User: The target is a universal stress protein from Acidimicrobiales, possibly one domain of it: MTRTIIFCVDGSELSSDAVRKGVTLLQPGDRNILLTVADSPDQALLLGASGFAGGTVTPETFKEMQDAAQSAANEVLQTAVTDLGSDAPANLELVAITGNAGAAICAYADEINATTIVIGSRGLGGLKRAVLGSVSDHVVRHAPCAVLIFGDIADVHDHEAH

The starting binder is a nanobody, with both chains numbered sequentially: EVQLVESGGGLVQAGGSLRLSCAASGFTYNVIAMTWYRQAPGKEREWVAAITNGGKTNYADSVKGRFTISRDNSKNTVYLQMNSLKPEDTAVYYCNVFIQDPYGRWRQYWGQGTQVTVSS

In silico complex, binder last:
Amino acid sequence: MTRTIIFCVDGSELSSDAVRKGVTLLQPGDRNILLTVADSPDQALLLGASGFAGGTVTPETFKEMQDAAQSAANEVLQTAVTDLGSDAPANLELVAITGNAGAAICAYADEINATTIVIGSRGLGGLKRAVLGSVSDHVVRHAPCAVLIFGDIADVHDHEAH
Amino acid sequence: EVQLVESGGGLVQAGGSLRLSCAASGFTYNVIAMTWYRQAPGKEREWVAAITNGGKTNYADSVKGRFTISRDNSKNTVYLQMNSLKPEDTAVYYCNVFIQDPYGRWRQYWGQGTQVTVSS
């Protein structure tokens, strides 16, 4: 069986730390994928696609918005690889996908028959008091494979207060 | 067909300097995460430095302050300026980039390497 490990990143240090921890704890994958999700522009913005007369953007402008989202995701990937440096996994592939982050990660993992997803407990914009961010919460509930979630020590202590 | 060609290696005395270049030749696809690695005889390949297309850099601790990675925005070329060279810098230096495959995945692509030898 091919071991395929997905390492989710969003540009935050927490996501990079999750990658480092995952590499330390897991046997090396046959495929190691650094994955990020770009926010896809809403198709309702296309002229006529929203069901409203006149629409809001042309197909050319919508394409530019999609390209910008993809370009931003590629920037997240190369920044993450550069910041990880020698800590980056071996046999690494970089993948940028579009869509709703949690759902897109789960769908991608299913599509490629991933064996493990590694993700930080929170990402950019996550609430400090929350145990899991919305993305990692969705992934743990819906992933087709094993999920490793890494948080900081403070999150663990808060949950062990019983 | 994309080829990565490293150049600028050679023999240099300790304390000296070399400048390595890595250039794509032939038809060129988009490349990201331009990185230098090195491998000394009998050792594993070691990450040295990386640069993003936007110019953000990172360095291995062993080369910080001595090596500078840079890129030419008008070319698909990355450089490694190596100053204050030490015998332990002796290695084959490899350029590494990520190139997108037809399935939208960025895969690592390696040059042939250029030899750097630092004599005491």
């Amino acid at each position: 069986m091919t071991r395929t490990i997905i390492f989710c990143v969003d540009g935050s240090e927490l996501s990079s730390d999750a990658v480092r921890k995952g590499v330390t704890l897991l046997q090396p994958g046959d495929r190691n994928i650094l994955l990020t999700v770009a926010d896809s522009p809403d198709q309702a913005l296309l002229l006529g696609a929203s069901g409203f007369a006149g629409g809001t953007v042309t197909p050319e402008t919508f394409k530019e918005m999609q390209d910008a989202a993809q370009s931003a995701a590629n920037e997240v990937l190369q920044t993450a690889v550069t910041d990880l440096g020698s800590d980056a996994p071996a046999n690494l592939e970089l993948v940028a996908i579009t869509g709703n982050a949690g759902a897109a990660i789960c769908a991608y993992a299913d599509e490629i028959n991933a064996t493990t997803i590694v993700i930080g407990s929170r990402g950019l914009g996550g609430l400090k008091r929350a145990v899991l961010g919305s993305v990692s919460d969705h992934v743990v509930r819906h992933a087709p494979c094993a999920v490793l979630i890494f948080g900081d020590i403070a999150d663990v202590h808060d949950h062990e207060a019983h | 067909e994309v080829q990565l060609v490293e150049s600028g290696g050679g023999l240099v005395q300790a304390g000296g300097s070399l400048r390595l270049s890595c250039a794509a030749s032939g038809f060129t696809y988009n490349v990201i995460a331009m990185t230098w690695y090195r491998q000394a005889p009998g050792k594993e390949r070691e990450w040295v430095a990386a640069i993003t297309n936007g110019g953000k850099t990172n360095y291995a601790d062993s080369v910080k302050g001595r090596f500078t990675i840079s890129r030419d925005n008008s070319k698909n070329t990355v450089y490694l300026q190596m100053n204050s060279l030490k015998p332990e810098d002796t290695a084959v230096y490899y350029c590494n980039v990520f190139i997108q495959d037809p399935y939208g995945r960025w895969r690592q692509y390696w040059g042939q390497g250029t030899q750097v030898t630092v004599s005491s």

How does it sit?

Model: All structures and binding outcomes here are computed, not measured. The nanobody lies across a target helix and strand. Its Ile32, Ala33, Ala50 and Thr52 cover the helix around Gln78, Val81 and Thr82, while its Phe98 and Trp106 meet the strand's Leu94. Binder Lys56 and Arg107 form salt bridges with target Asp83 and Glu93, respectively.

User: How is binding affected by the binder edits Ile51→Tyr, Asn53→Tyr and Arg107→Lys?

Model: Very negatively, in the prediction. In the parent sequence, Ile51 grazes target Thr82, Asn53's backbone hydrogen-bonds to target Gln78, and Arg107 pairs with target Glu93. Lysine keeps the charge, but two tyrosines may crowd CDR2. No reliable placement emerges to confirm that.

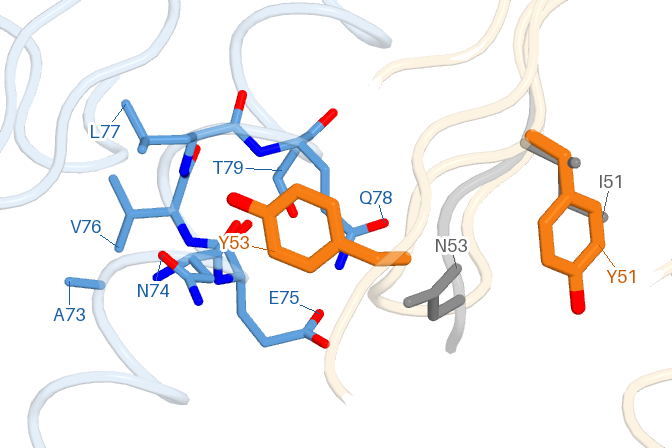
Asn53→Tyr and Ile51→Tyr on the parent's pose near target Gln78, with old side chains gray, new ones orange and target residues blue. The close-ups each come from a single predicted structure, whose polar contacts are dashed; some don't hold up in repeat predictions, and the text doesn't count them.

User: Do Ile51→Ser, Lys56→Arg and Phe98→Trp build on the parent sequence or undermine it?

Model: They are predicted to undermine it badly, leaving the docking uncertain. Arginine could preserve the salt bridge to target Asp83, and serine replaces only a marginal contact. Tryptophan may be too broad for Phe98's place against target Leu92 and Leu94.

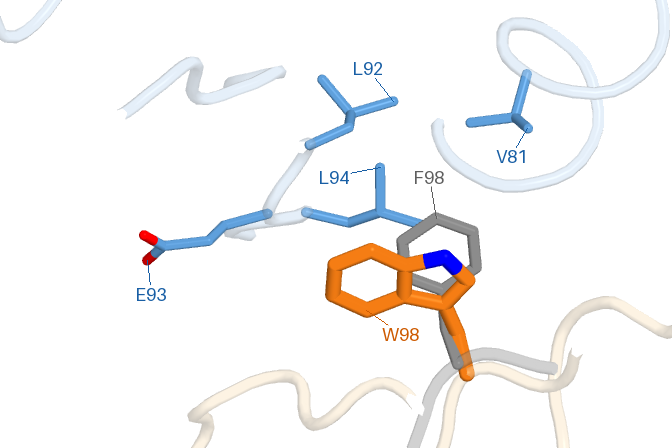
Phe98→Trp on the parent's pose, beside target Leu92 and Leu94.

User: Do Asn53→Asp and Asn58→Lys raise, lower or preserve binding?

Model: They sharply lower predicted binding, with no dependable pose. Binder Asn58 hydrogen-bonds to the backbone of target Thr82 and Asp83, which a long, charged lysine may not reproduce. The effect of Asp53, by target Gln78, cannot be separated out.

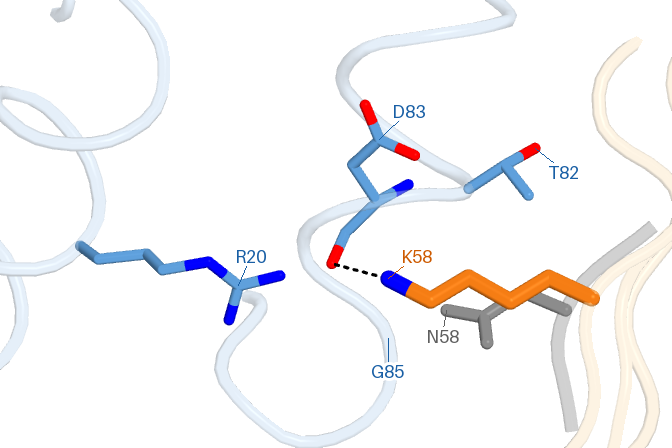
Asn58→Lys beside target Thr82, Asp83 and Gly85.

User: Characterise the outcome of Ala33→Gly and Arg105→Leu.

Model: Impaired binding is predicted, in a different pose. Binder Ala33 touches target Gln78 and Val81, whereas Gly33 bonds through its backbone to target Asp42. Leu105 removes a possible repulsion from target Arg31 but loses the contact with target Val95. Giving up these small footholds may loosen the original placement.

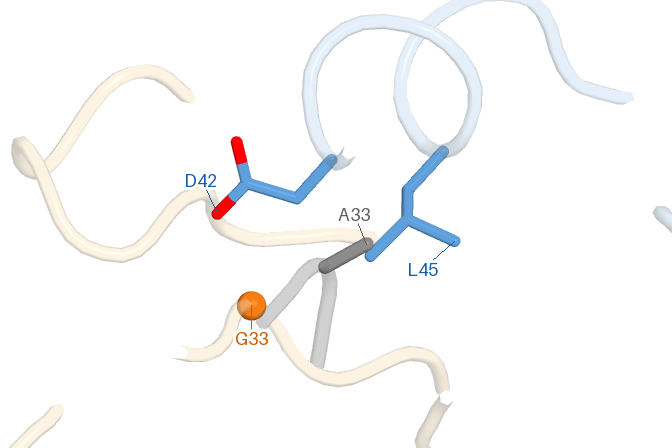
Ala33→Gly near target Asp42 and Leu45, with the old binder laid onto the new pose.

User: How do Ala33→Ile, Ala50→Phe and Arg105→Tyr affect binding?

Model: The predicted effect is strongly negative, and the candidate finds no convincing position. Both binder alanines face the target helix, with Ala50 against Thr82, where a ring may not fit. Tyr105 adds another ring where arginine meets target Val95.

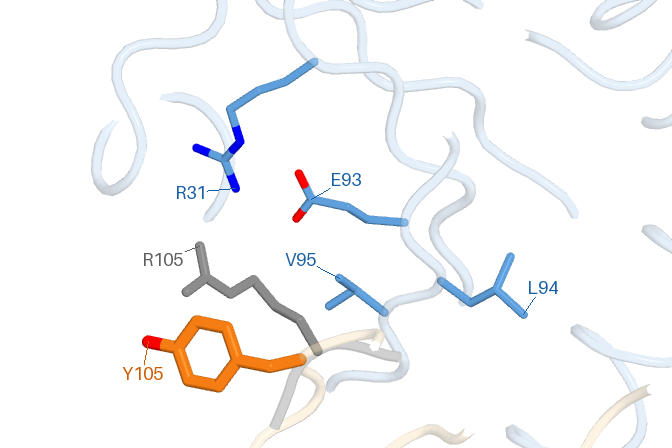
Arg105→Tyr on the parent's pose, near target Arg31, Glu93 and Val95.

User: Do Ala50→Pro, Thr52→Ala and Phe98→Ile build on the parent or undermine it?

Model: They severely undermine predicted binding, and the pose is unresolved. Proline could distort the binder's strand, alanine offers less surface to target Gln78 and Thr82, and isoleucine removes the flat ring against target Leu92 and Leu94.

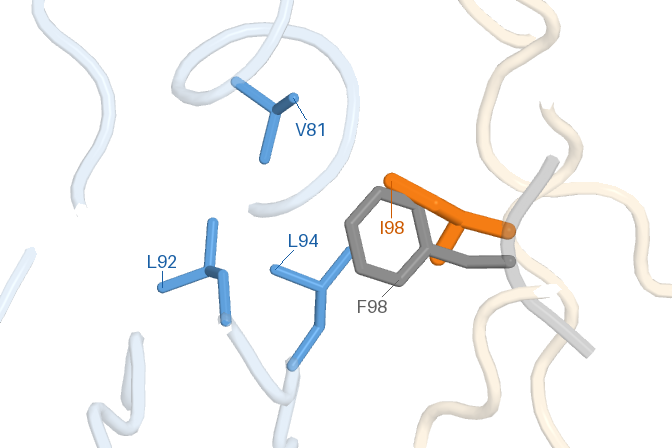
Phe98→Ile on the parent's pose, beside target Val81, Leu92 and Leu94.

User: Do Ala33→Leu, Phe98→Tyr and Pro102→Gly raise, lower or preserve binding?

Model: They raise predicted binding, making this the parent sequence. Tyr98 keeps a ring against target Leu94 and adds a hydrogen bond to target Leu92's backbone. Leu33 meets target Val81, a nonpolar match. Gly102, like the proline, makes no lasting contact, but its flexibility may help binder Gly104 form a new backbone bond with target Ala96. Some packing by binder Ile32, Ala50 and Asn53 is lost.

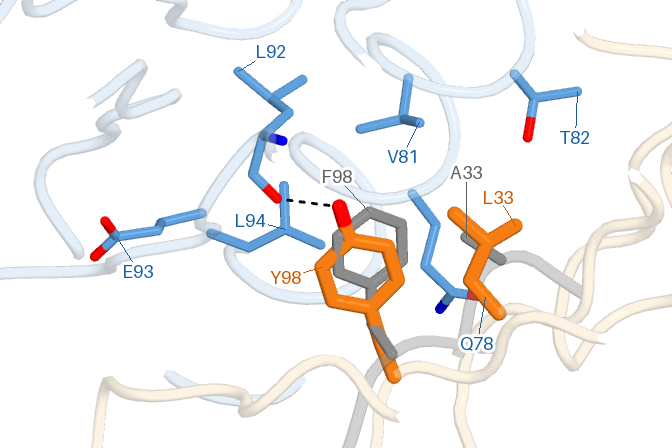
Phe98→Tyr and Ala33→Leu beside target Val81, Leu92 and Leu94.

User: What is the outcome of Leu33→Asn, Tyr98→Gly and Tyr103→Leu?

Model: Greatly impaired binding is predicted, without a credible pose. Asparagine puts a polar group by target Val81, and glycine deletes the ring covering target Leu94. These seem likelier causes than replacing binder Tyr103, which has no stable contact.

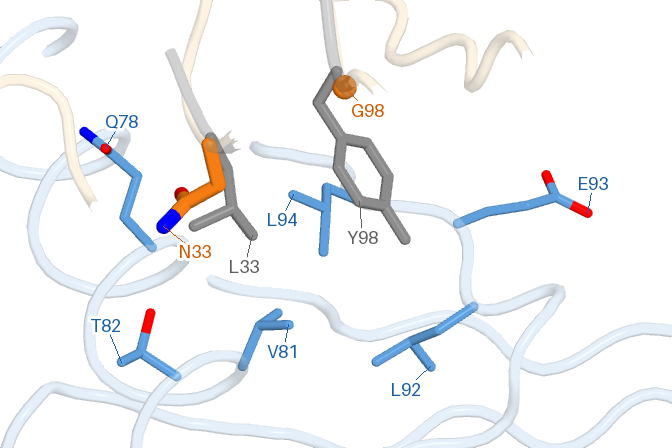
Leu33→Asn and Tyr98→Gly on the parent's pose, near target Val81 and Leu94.

User: How is binding affected by Ala50→Met, Tyr98→Val and Arg105→Tyr?

Model: Very negatively, by prediction, with no trustworthy placement. Binder Ala50 and Arg105 only brush the target, so enlarging or reshaping them may gain little. Valine lacks both Tyr98's ring against target Leu94 and its hydroxyl for bonding to target Leu92.

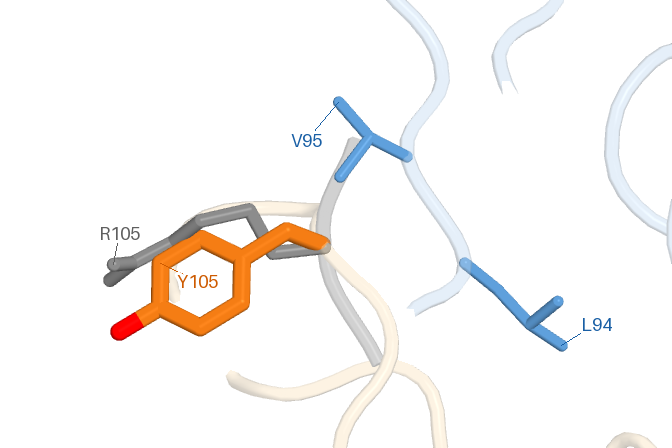
Arg105→Tyr on the parent's pose, beside target Leu94 and Val95.

User: Do Ile32→Phe, Asn53→Asp and Trp106→Tyr build on the parent or undermine it?

Model: They are predicted to build on it, and all are carried forward. Phe32 spans target Gln78 and Leu94, where isoleucine reaches only Gln78. Asp53 adds a side-chain hydrogen bond to that glutamine, so aspartate is tolerated here despite the earlier loss alongside Lys58. Tyr106 gives up tryptophan's backbone bond with target Leu94 but keeps most packing and hydrogen-bonds to target Gln70 and Asn74. Aromatic rings with polar tips seem to suit this mixed surface.

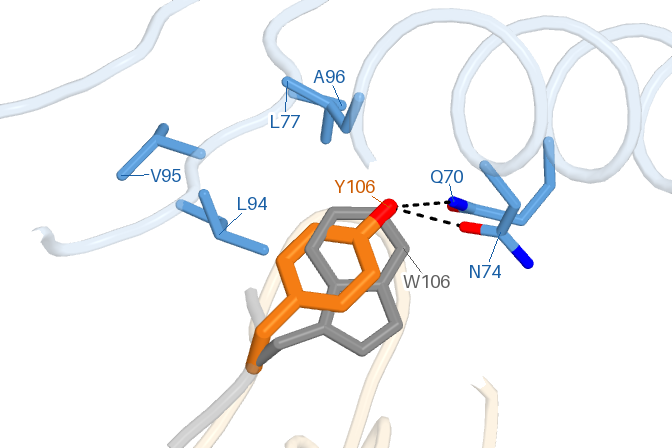
Trp106→Tyr among target Gln70, Asn74, Leu77 and Leu94.

User: Do Phe32→Leu, Tyr98→Val and Gly104→Arg raise, lower or preserve binding?

Model: They lower predicted binding greatly, and the pose shifts. Leu32 loses target Gln78 and Leu94, while Val98 leaves the strand and merely skims target Pro41 and Met65. Arg104 loses glycine's backbone bonds to target Gln70 and Ala96. Removing both rings from Leu94 plausibly weakens the anchor.

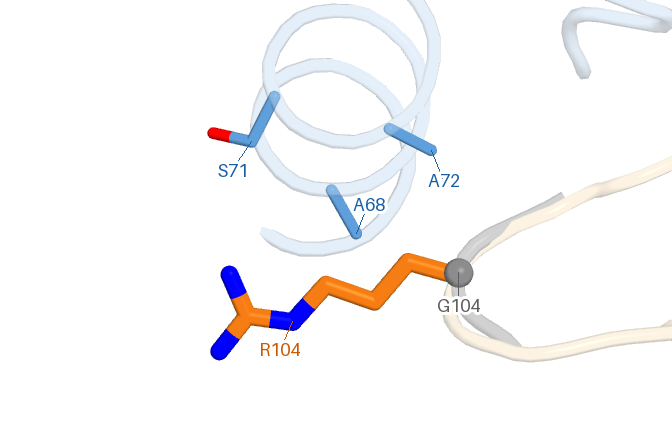
Gly104→Arg near target Ala68, Ser71 and Ala72, with the old binder laid onto the new pose.

User: Characterise the outcome of Thr57→Asn, Asn58→Asp and Tyr98→Thr.

Model: Predicted binding is heavily impaired, and the docking is unclear. Binder Thr57 hardly contacts the target. Asp58, however, lacks the amide that can donate a hydrogen bond to target Thr82's backbone, and Thr98 again removes the ring from target Leu94.

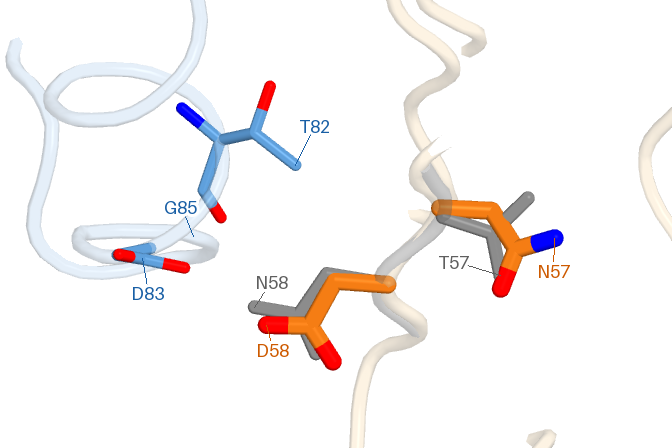
Asn58→Asp and Thr57→Asn on the parent's pose, near target Thr82 and Asp83.

User: How do Thr52→Phe, Asp53→Asn and Thr57→Ile affect binding?

Model: The modelled effect is strongly negative. Phe52 keeps target Gln78 but loses Thr82, Asn53 loses the bonds to Gln78, and Ile57 makes no lasting contact. Binder Leu33 also leaves target Val81. Since earlier parents accommodate Asn53, the bulky Phe52 may be pushing CDR2 away.

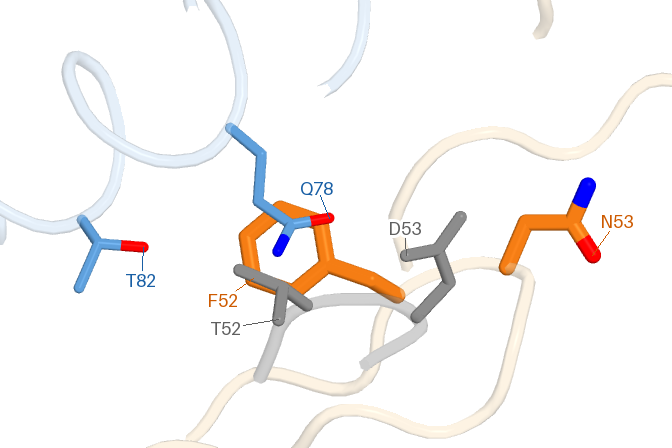
Thr52→Phe and Asp53→Asn beside target Gln78 and Thr82.

User: Do Leu33→Phe, Thr52→Gly and Tyr98→His build on the parent or undermine it?

Model: They undermine it, in the prediction. His98 preserves tyrosine's contacts, and Phe33 touches target Gln78 as well as Val81. Gly52, though, scarcely reaches the helix, and binder Asp53, Lys56 and Asn58 each lose a polar contact. That may outweigh the contacts gained by binder Trp47 and Tyr106.

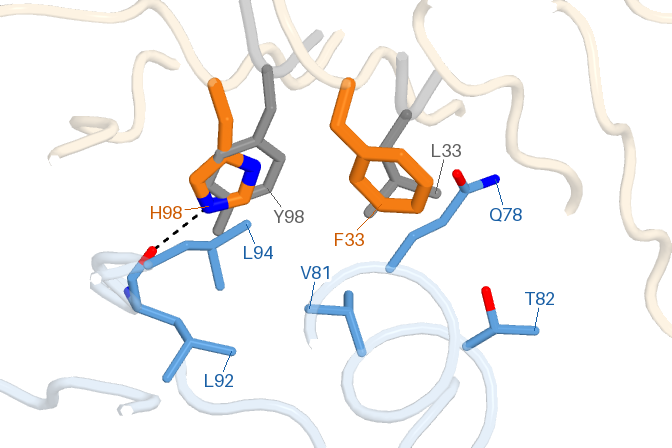
Leu33→Phe and Tyr98→His near target Gln78, Val81, Leu92 and Leu94.

User: Do Phe32→Tyr, Gly104→Val and Trp106's replacement, now edited Tyr106→Asn, raise, lower or preserve binding?

Model: They lower predicted binding. Tyr32 bonds to target Asn74 but leaves Leu94. Val104 keeps the backbone bond to target Ala96 and loses the one to Gln70. Asn106 bonds to target Asn74 and Leu94 but sheds the ring's packing on Leu77, Leu94 and Val95. Hydrogen bonds apparently cannot replace that nonpolar cover.

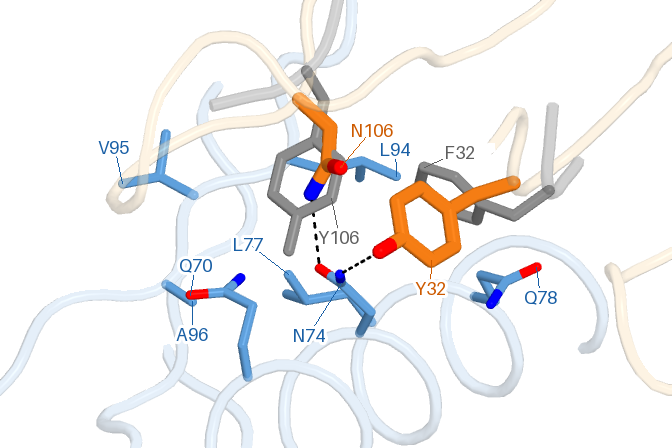
Tyr106→Asn and Phe32→Tyr near target Asn74, Leu77 and Leu94.

User: What is the outcome of Val31→Ile and Gln100→Lys?

Model: Improved binding is predicted, so both are kept. Neither new side chain holds a contact, and Lys100 gives up glutamine's contacts with target Gln70 and Asn74. The pose shifts: binder Phe32 gains a backbone bond to target Gln78, and binder Trp47 gains contacts with target Thr82 and Ser86. Binder Thr52 and Asp53 lose some contact, and the Lys56 salt bridge goes. These exchanges do not clearly explain the gain.

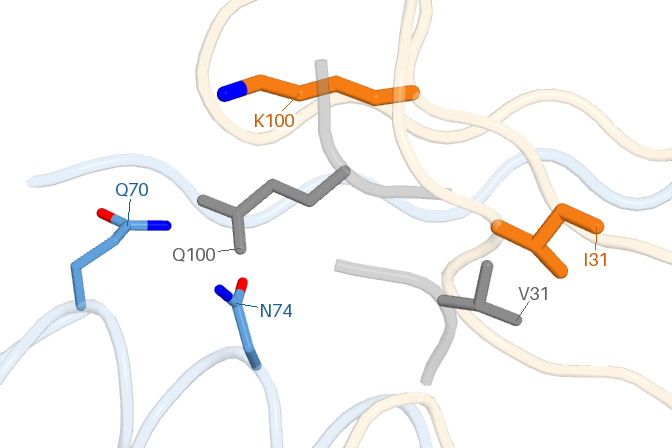
Gln100→Lys and Val31→Ile, with target Gln70 and Asn74.

User: Which design is best overall?

Model: That candidate, which is predicted to bind far better than the start, with a confidently modelled interface. It carries Ile31, Phe32, Leu33, Asp53, Tyr98, Lys100, Gly102 and Tyr106: EVQLVESGGGLVQAGGSLRLSCAASGFTYNIFLMTWYRQAPGKEREWVAAITDGGKTNYADSVKGRFTISRDNSKNTVYLQMNSLKPEDTAVYYCNVYIKDGYGRYRQYWGQGTQVTVSS

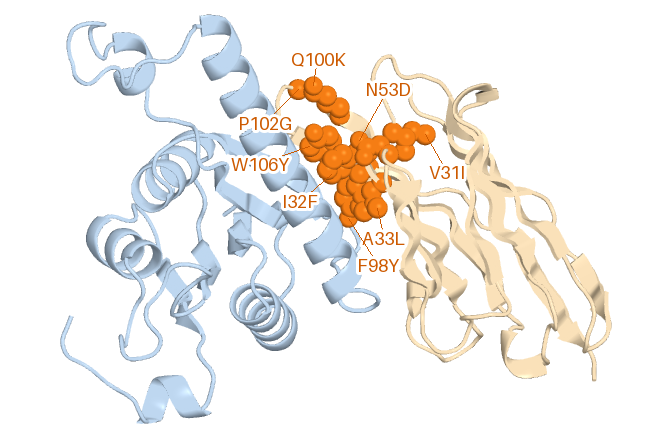
The final complex, with the target pale blue, the binder pale orange and side chains differing from the start as orange spheres.

User: What does this target want from a binder?

Model: Every candidate combines edits, so single-position preferences are inferences. The predictions favor aromatic rings at binder positions 32, 98 and 106, gathered around target Leu94, with a nonpolar Leu33 against target Val81. Polar partners line that core: binder Asp53 for target Gln78, and binder Tyr106 for target Asn74.

They also favor backbone pairing with the target strand, from binder Gly104 to Ala96 and binder Tyr106 to Leu94. Binder Thr52 and Asn58 sit along the helix, while binder Arg45, Trp47, Gln108 and Trp110 hold the target's adjoining loop. The salt bridge to target Asp83 appears dispensable.

They disfavor candidates that lose the ring at binder position 98 or 106, enlarge Ala50 or Gly104, or replace Thr52 with something much larger or smaller.